The surface this binder covers is a patch of helix faces and loops where greasy side chains, among them leucines, valines, a methionine and a phenylalanine, are interspersed with charged and polar ones. It belongs to a response regulator transcription factor from Comamonadaceae, one of a family of bacterial signalling proteins. The binder is a 68-residue minibinder, and nearly all the edits below fall on its second and third helices.

Nothing here was measured in a lab: the structures are computed, and each effect was called from a structure prediction model's own score for the interface.

Target: MRPSREGLLAVDVLLVEDLRNVQAAMVDMLHGLGDYRVVATISTEAEALAWLDQHPGAWGLAVIDLVLDQGSGMSVIMRCRKTAPDARVVVFSNFVSPVIRAHCLKLGADAAFDKNSELSEFAEYCAHLSPHAKRPQPSA
Starting binder: MRFEDLPPAIQRAIREKVRDFKAAGPGATLEEKKAFVERAGAELKRRFRLDDDDGTAVLLNLIRFVRQ

Co-folded model of the target and the binder:
């Protein structure tokens, strides 16, 4: 039995998003949705891959924008699954379509939501996830 | 897949589509950008007979260049 310093179990979140004002809004939203602690806000593919390699298993949720000014979120999905096979990986991007969602799931994402039309679905997913985050065998 | 890894003919087609889109209407809405990406992506997938993986790479690169 090893509770956190304040007796709360928080899910550590990696946020991959290149726009700073979107990063700030996402951090605020995640903190309001549950016991989430954003431990990294990363703007590029190269930074995300390096961070993941340095912190294997050190996070429970990744929230990934597919389109980054430098690089692609698709590579980040694959590296997330490689470095933390039991953690949750969620795509949240402006351009999710049925084709792109299917591809993200094939690469190992647990869910994909369009920022413009599926904000409520993203929020509900994260709210339901918080008490059970970082579970082995995430749903297919 | 990075843009630079796509065949040069596909790279040119992507750049031409984005250029024509931006020239036709400065200040496009998000909905207009999404419609363009879906239409142009489907057209390029058909034109170059791309499988799903390459078709997705084209879509993501169209999004990257039109997002500005």

The starting design was the first incumbent, the design each new variant had to beat. The model could not settle on a pose for it, so its contacts are unknown.

Round one combined Glu38→Asp on helix 2 with Leu59→Ala and Arg67→Leu on helix 3. Owing to these edits, the complex was predicted to weaken, and the incumbent stayed. The variant had no settled pose either, so no contact explains the drop. What can be said is that the edits trimmed a greasy side chain and removed a positive charge.

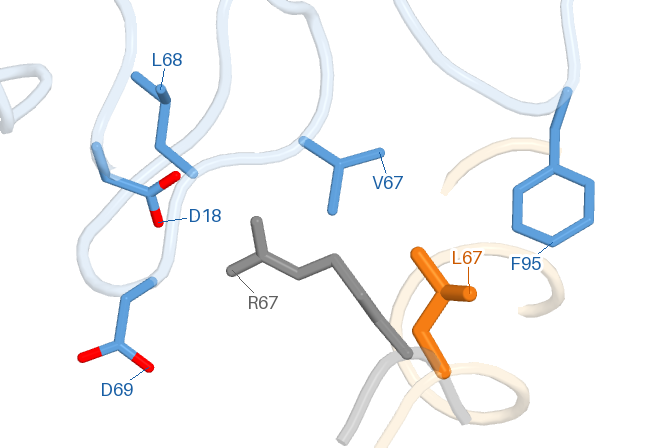
Close-up of Arg67→Leu, with the old side chain in gray, the new one in orange and target residues including Asp18, Val67 and Phe95 in blue. Throughout, dashed lines are the polar contacts of just the one model drawn; only those that persist from model to model count as bonds in the text.

Round two made two helix 3 edits, Leu60→Tyr and Arg64→Glu. The binder bearing them was predicted to stick to the target worse than the running best, so neither was kept. The first swaps a greasy chain for a bulkier aromatic one and the second reverses a charge, but again there was no reliable pose to show which mattered.

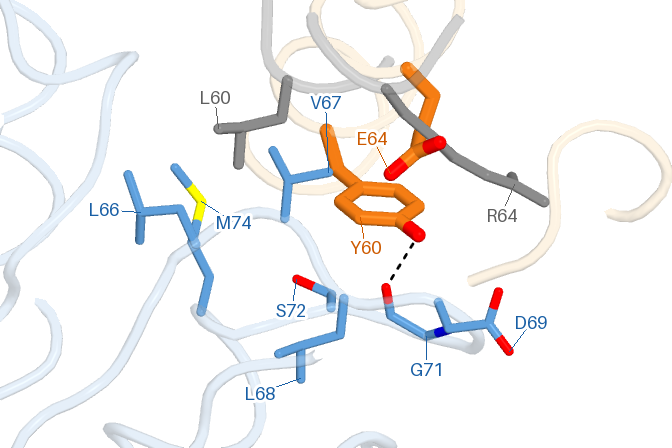
Close-up of Leu60→Tyr and Arg64→Glu, with the target's Leu66, Val67, Asp69 and Met74.

Round three paired Asp53→Asn with Arg67→Met, both on helix 3. The computed verdict on the pair was reduced binding, and the incumbent held. Each edit removes a charge, though without a dependable pose the cause stays open.

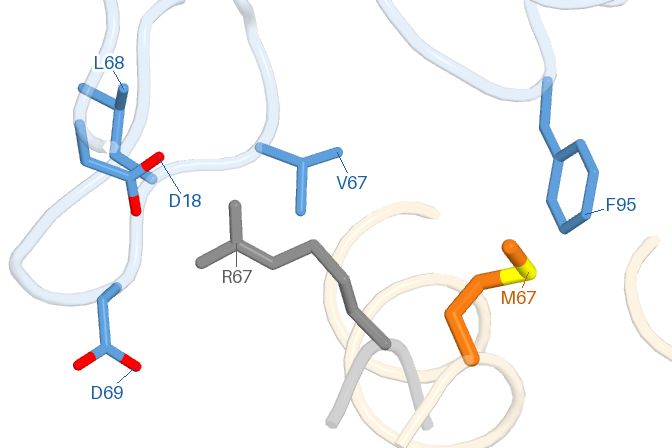
Close-up of Arg67→Met, with the target's Asp18, Val67, Asp69 and Phe95.

Round four turned to helix 2 with Lys34→Tyr and Glu38→Asn. Owing to these edits, the complex was predicted to stay about as strong as before, so they were not carried forward. This variant did show contacts: Tyr34 lay against the target's Phe95, a plausible meeting of two aromatic rings, while Asn38 only grazed the target's Ser97.

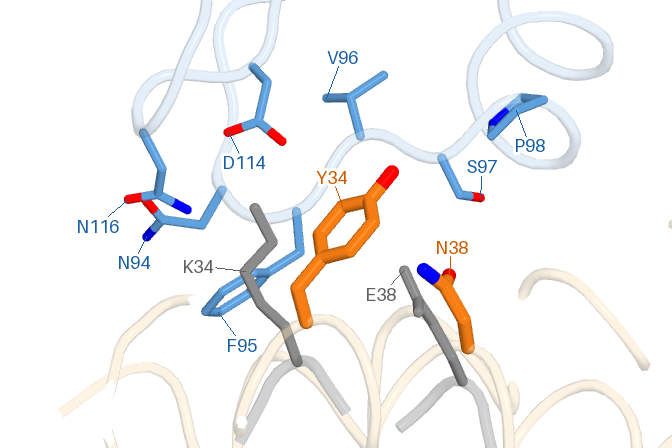
Close-up of Lys34→Tyr and Glu38→Asn, with the target's Phe95, Ser97 and Asp114.

Round five changed three helix 2 positions: Leu30→Asp, Lys33→Ala and Glu38→Thr. The binder bearing them was predicted to hold the target worse than the running best, and they were dropped. With no trustworthy pose before or after, the contacts cannot say why.

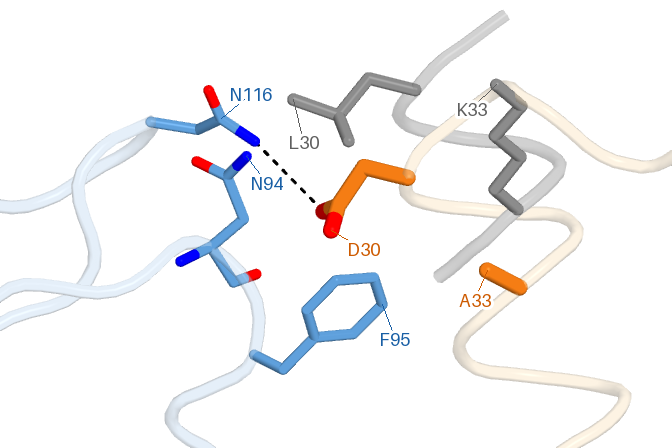
Close-up of Leu30→Asp and Lys33→Ala, with the target's Asn94, Phe95 and Asn116.

Round six joined Lys34→Gln on helix 2 to Thr56→Val on helix 3. The computed verdict on the pair was greatly improved binding, and this variant became the new incumbent. Now Gln34 rested on the target's Phe95 and Val56 on the target's His103. A greasy valine probably suits that contact better than a polar threonine, but the edits came together and the credit cannot be divided.

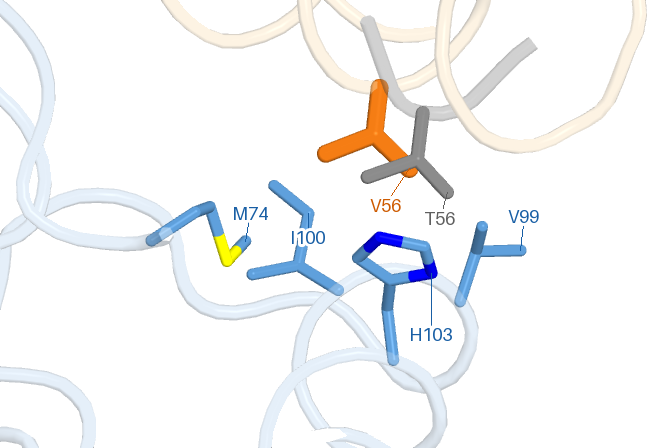
Close-up of Thr56→Val, with the target's Met74, Val99, Ile100 and His103.

Round seven put Asp53→Glu, Val56→Glu and Leu60→Gln into helix 3. Owing to these edits, the complex was predicted to weaken severely, and the incumbent stayed. In the incumbent, Asp53 hydrogen-bonded to the target's His103 and paired with its Lys106, Val56 touched His103, and Leu60 nestled against Leu66 and Met74. The variant had no settled pose. Placing polar or charged groups where greasy ones had been is a likely contributor.

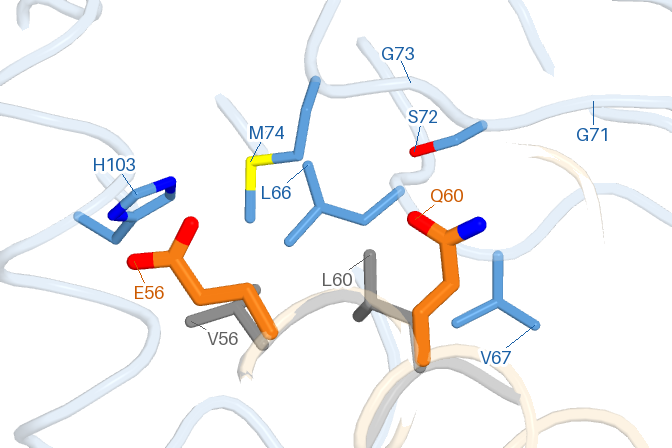
Close-up of Leu60→Gln and Val56→Glu, laid onto the earlier design's pose, with the target's Leu66, Met74 and His103.

Round eight spread its edits out: Arg2→Tyr in a loop, Leu30→Asp on helix 2 and Val66→Ala on helix 3. The binder bearing them was predicted to grip the target worse than the running best, so all three were set aside. Tyr2 met the target's Gln70 and Gly71 where Arg2 had only skimmed Ala46 and Gly71, and Arg64 gained a hydrogen bond to the backbone of the target's Asp69. Against that, Asp30 kept Phe95 but lost Leu30's contact with Asn116, and Ala66 lost a faint touch on Phe95. A charged group beside Phe95 may be part of the cost.

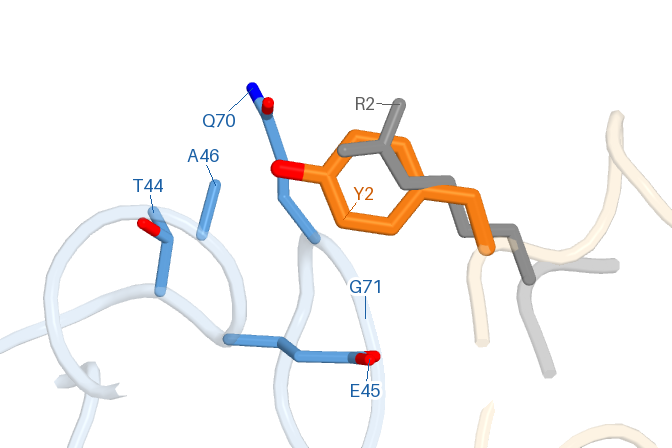
Close-up of Arg2→Tyr, with the target's Ala46, Gln70 and Gly71.

Round nine made two greasy-for-greasy swaps, Val37→Ile on helix 2 and Leu59→Met on helix 3. The computed verdict on the pair was improved binding, and both were carried forward. Ile37 reached the target's Phe95, which Val37 had not steadily touched, perhaps because it is larger. Met59 kept Leu59's contact with Ile100. Elsewhere, Glu38 now touched Ser97, Leu60 added Val67, and Arg64 traded its salt bridge with Asp69 for a hydrogen bond to the backbone of Leu68.

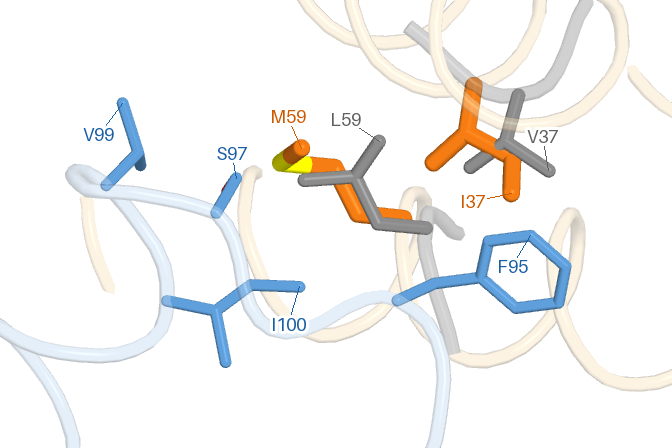
Close-up of Leu59→Met and Val37→Ile, with the target's Phe95, Ser97 and Ile100.

Round ten tried Ile63→Val and Arg64→Met on helix 3. Owing to these edits, the complex was predicted to weaken, and the incumbent stayed. Val63 kept Ile63's contacts with the target's Val67 and Phe95. Met64 still lay on Val67 but lost Arg64's hydrogen bonds to the backbone of Leu68 and Gly71, which a methionine side chain cannot replace. That loss is the likelier reason.

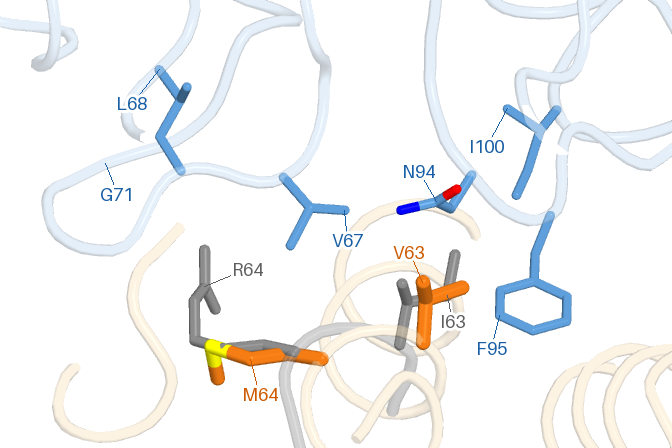
Close-up of Ile63→Val and Arg64→Met, with the target's Val67, Leu68, Gly71 and Phe95.

Round eleven combined Leu30→Gln on helix 2 with Leu60→Pro on helix 3. The binder bearing them was predicted to stick to the target far worse than the running best, and neither was kept. Leu30 had covered Phe95 and Asn116, and Leu60 had covered Leu66, Val67 and Met74; the variant's pose was lost. Proline tends to disrupt helices, which probably hurt.

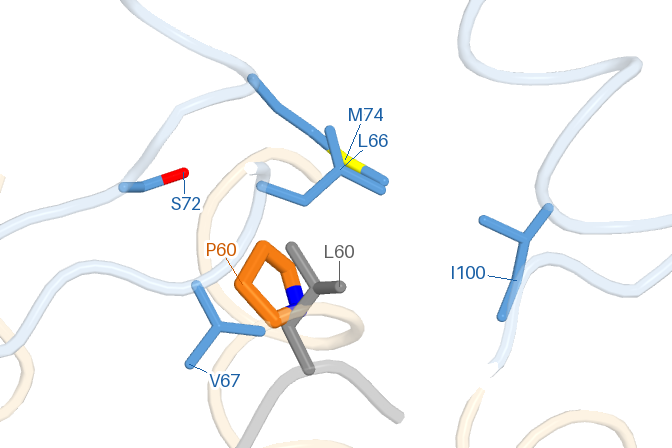
Close-up of Leu60→Pro, with the target's Leu66, Val67 and Met74.

Round twelve stayed on helix 2 with Leu30→Phe and Gln34→Leu. The computed verdict on the pair was essentially unchanged binding, so the incumbent remained. Phe30 kept Phe95 and Asn116 and added the target's Asp114, while Leu34 still sat on Phe95. Greasy side chains seem tolerable at both positions, without a predicted gain.

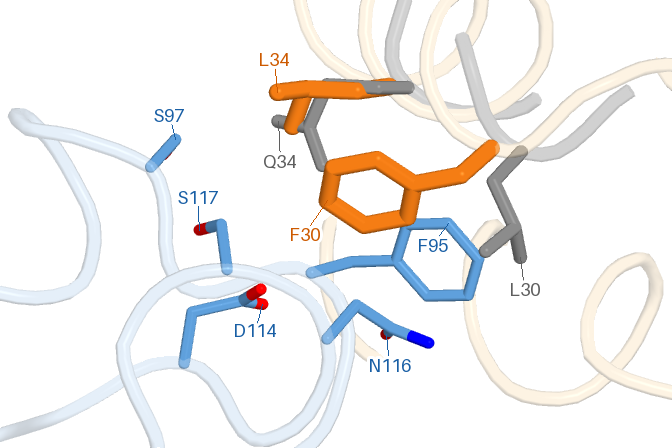
Close-up of Leu30→Phe and Gln34→Leu, with the target's Phe95, Asp114 and Asn116.

Round thirteen brought Gly25→Asn in a loop, with Asp53→Asn and Val66→Leu on helix 3. Owing to these edits, the complex was predicted to strengthen, and the variant became the new incumbent. Yet the contacts explain little. Asn53 kept Asp53's hydrogen bond and packing with the target's His103, and positions 25 and 66 had no steady contact before or after. Val56 gained Met74, while Arg67 lost Val67.

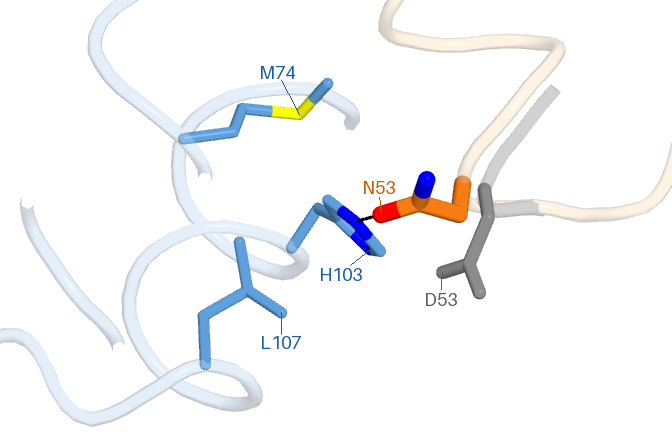
Close-up of Asp53→Asn, with the target's Met74, His103 and Leu107.

Round fourteen paired Lys33→Arg on helix 2 with Ile63→Glu on helix 3. The binder bearing them was predicted to bind far worse than the running best, and both were dropped. Arg33 lost Lys33's contact with Phe95, Glu63 kept Phe95 but lost Val67, and Leu30 also let go of Phe95. New touches by Val56 on Ile100 and Met59 on Phe95 did not compensate. A charged glutamate is probably a poor partner for greasy Val67.

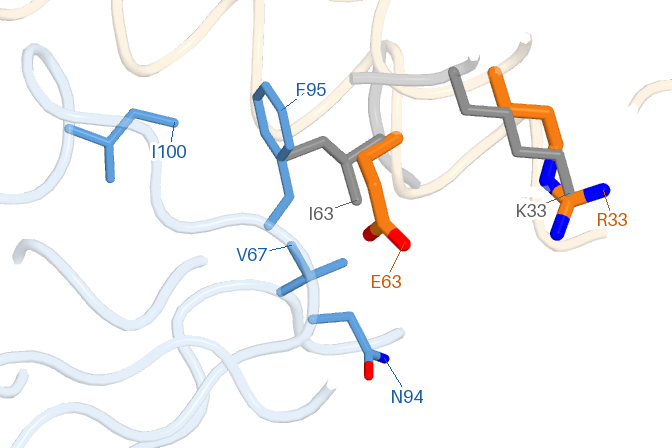
Close-up of Ile63→Glu and Lys33→Arg, with the target's Val67, Asn94 and Phe95.

Round fifteen introduced methionine twice, as Gln34→Met on helix 2 and Ile63→Met on helix 3. The computed verdict on the pair was severely reduced binding, and the incumbent held. The contacts do not explain it: Met34 kept Phe95 and added Ser97, and Met63 kept Val67 and Phe95 and added Asn94.

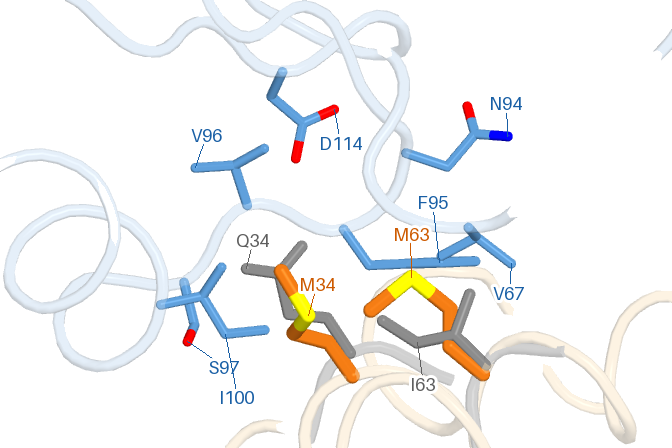
Close-up of Ile63→Met and Gln34→Met, with the target's Val67, Asn94, Phe95 and Ser97.

Round sixteen made the helix 2 edits Gln34→Glu and Ile37→Val. Owing to these edits, the complex was predicted to weaken, so neither was kept. Both new side chains still touched Phe95, but Glu34 sat near the target's Asp114, and repulsion between the two negative charges may have contributed. Leu60 also lost Val67.

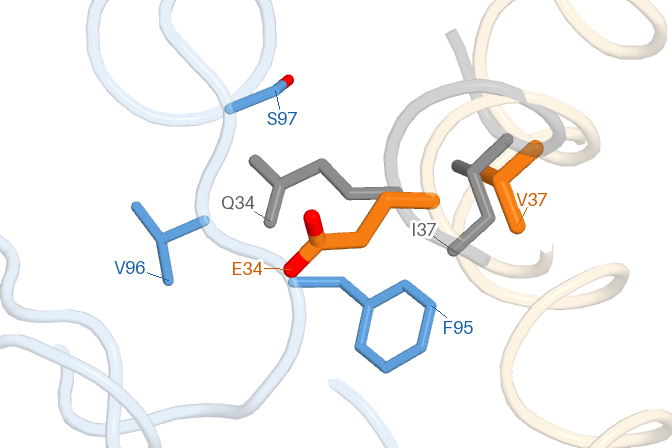
Close-up of Gln34→Glu and Ile37→Val, with the target's Phe95, Val96 and Ser97.

Round seventeen changed Ile37→Leu on helix 2, with Leu60→Met and Arg64→Glu on helix 3. The binder bearing them was predicted to hold the target far worse than the running best, and the incumbent stayed. It had relied on Ile37 against Phe95, Leu60 against Leu66, Val67 and Met74, and Arg64 against Val67 and the backbone of Asp69. The variant's pose dissolved. Reversing the charge at 64, close to acidic Asp69, is one plausible cause.

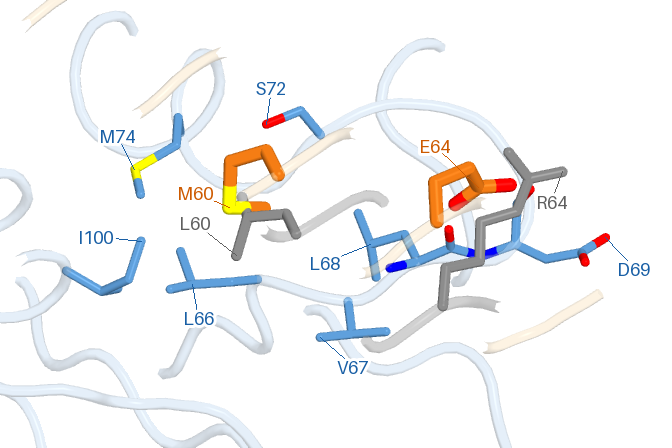
Close-up of Leu60→Met and Arg64→Glu, with the target's Leu66, Val67, Asp69 and Met74.

The overall best was therefore the round thirteen variant, predicted to bind far better than the starting design and, unlike it, given a confident interface.

Best binder: MRFEDLPPAIQRAIREKVRDFKAANPGATLEEKQAFIERAGAELKRRFRLDDNDGVAVMLNLIRFLRQ

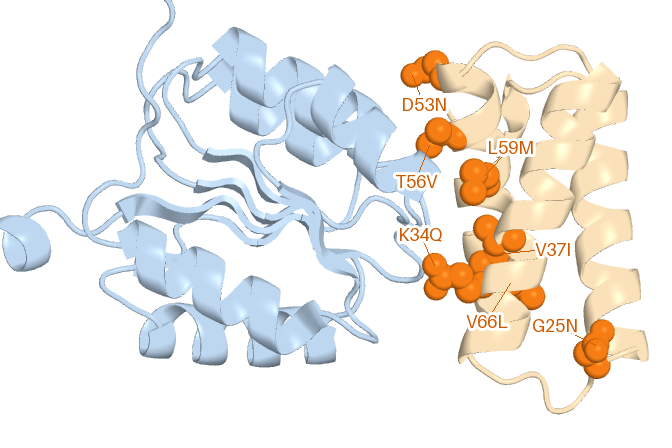
The whole final complex, target in pale blue and binder in pale orange, with the side chains that differ from the start as orange spheres.

What does this target want from a binder? Every round bundled several edits, so these lessons are what the predictions favor, not isolated effects.

On helix 2, they favor a surface that covers the target's Phe95: leucine at 30, lysine at 33, glutamine at 34 and isoleucine at 37. Phenylalanine at 30 and leucine at 34 looked tolerable together. Aspartate at 30 and glutamate at 34 appeared only in losing sets, so negative charge there is best avoided. Glu38, beside Ser97, was never improved upon.

On helix 3, they favor greasy side chains of the right shape: Val56 against Met74 and His103, Met59 against Ile100, Leu60 against Leu66, Val67 and Met74, and Ile63 against Val67 and Phe95. No replacement tried at 60 or 63 was part of a gain, even a greasy one, so greasiness alone is not enough.

Polar partners matter around that core. Asn53 meets His103, and Asp52, never varied, pairs with Lys106. Arg64 is worth keeping for its contacts with Val67 and the backbone of Asp69; glutamate and methionine there appeared only in weaker variants. Arg67 pairs with Asp18, and its greasy replacements fared no better, though those were tested before a pose existed. Above all, the predictions advise against proline within helix 3 and against negative charge on the greasy positions.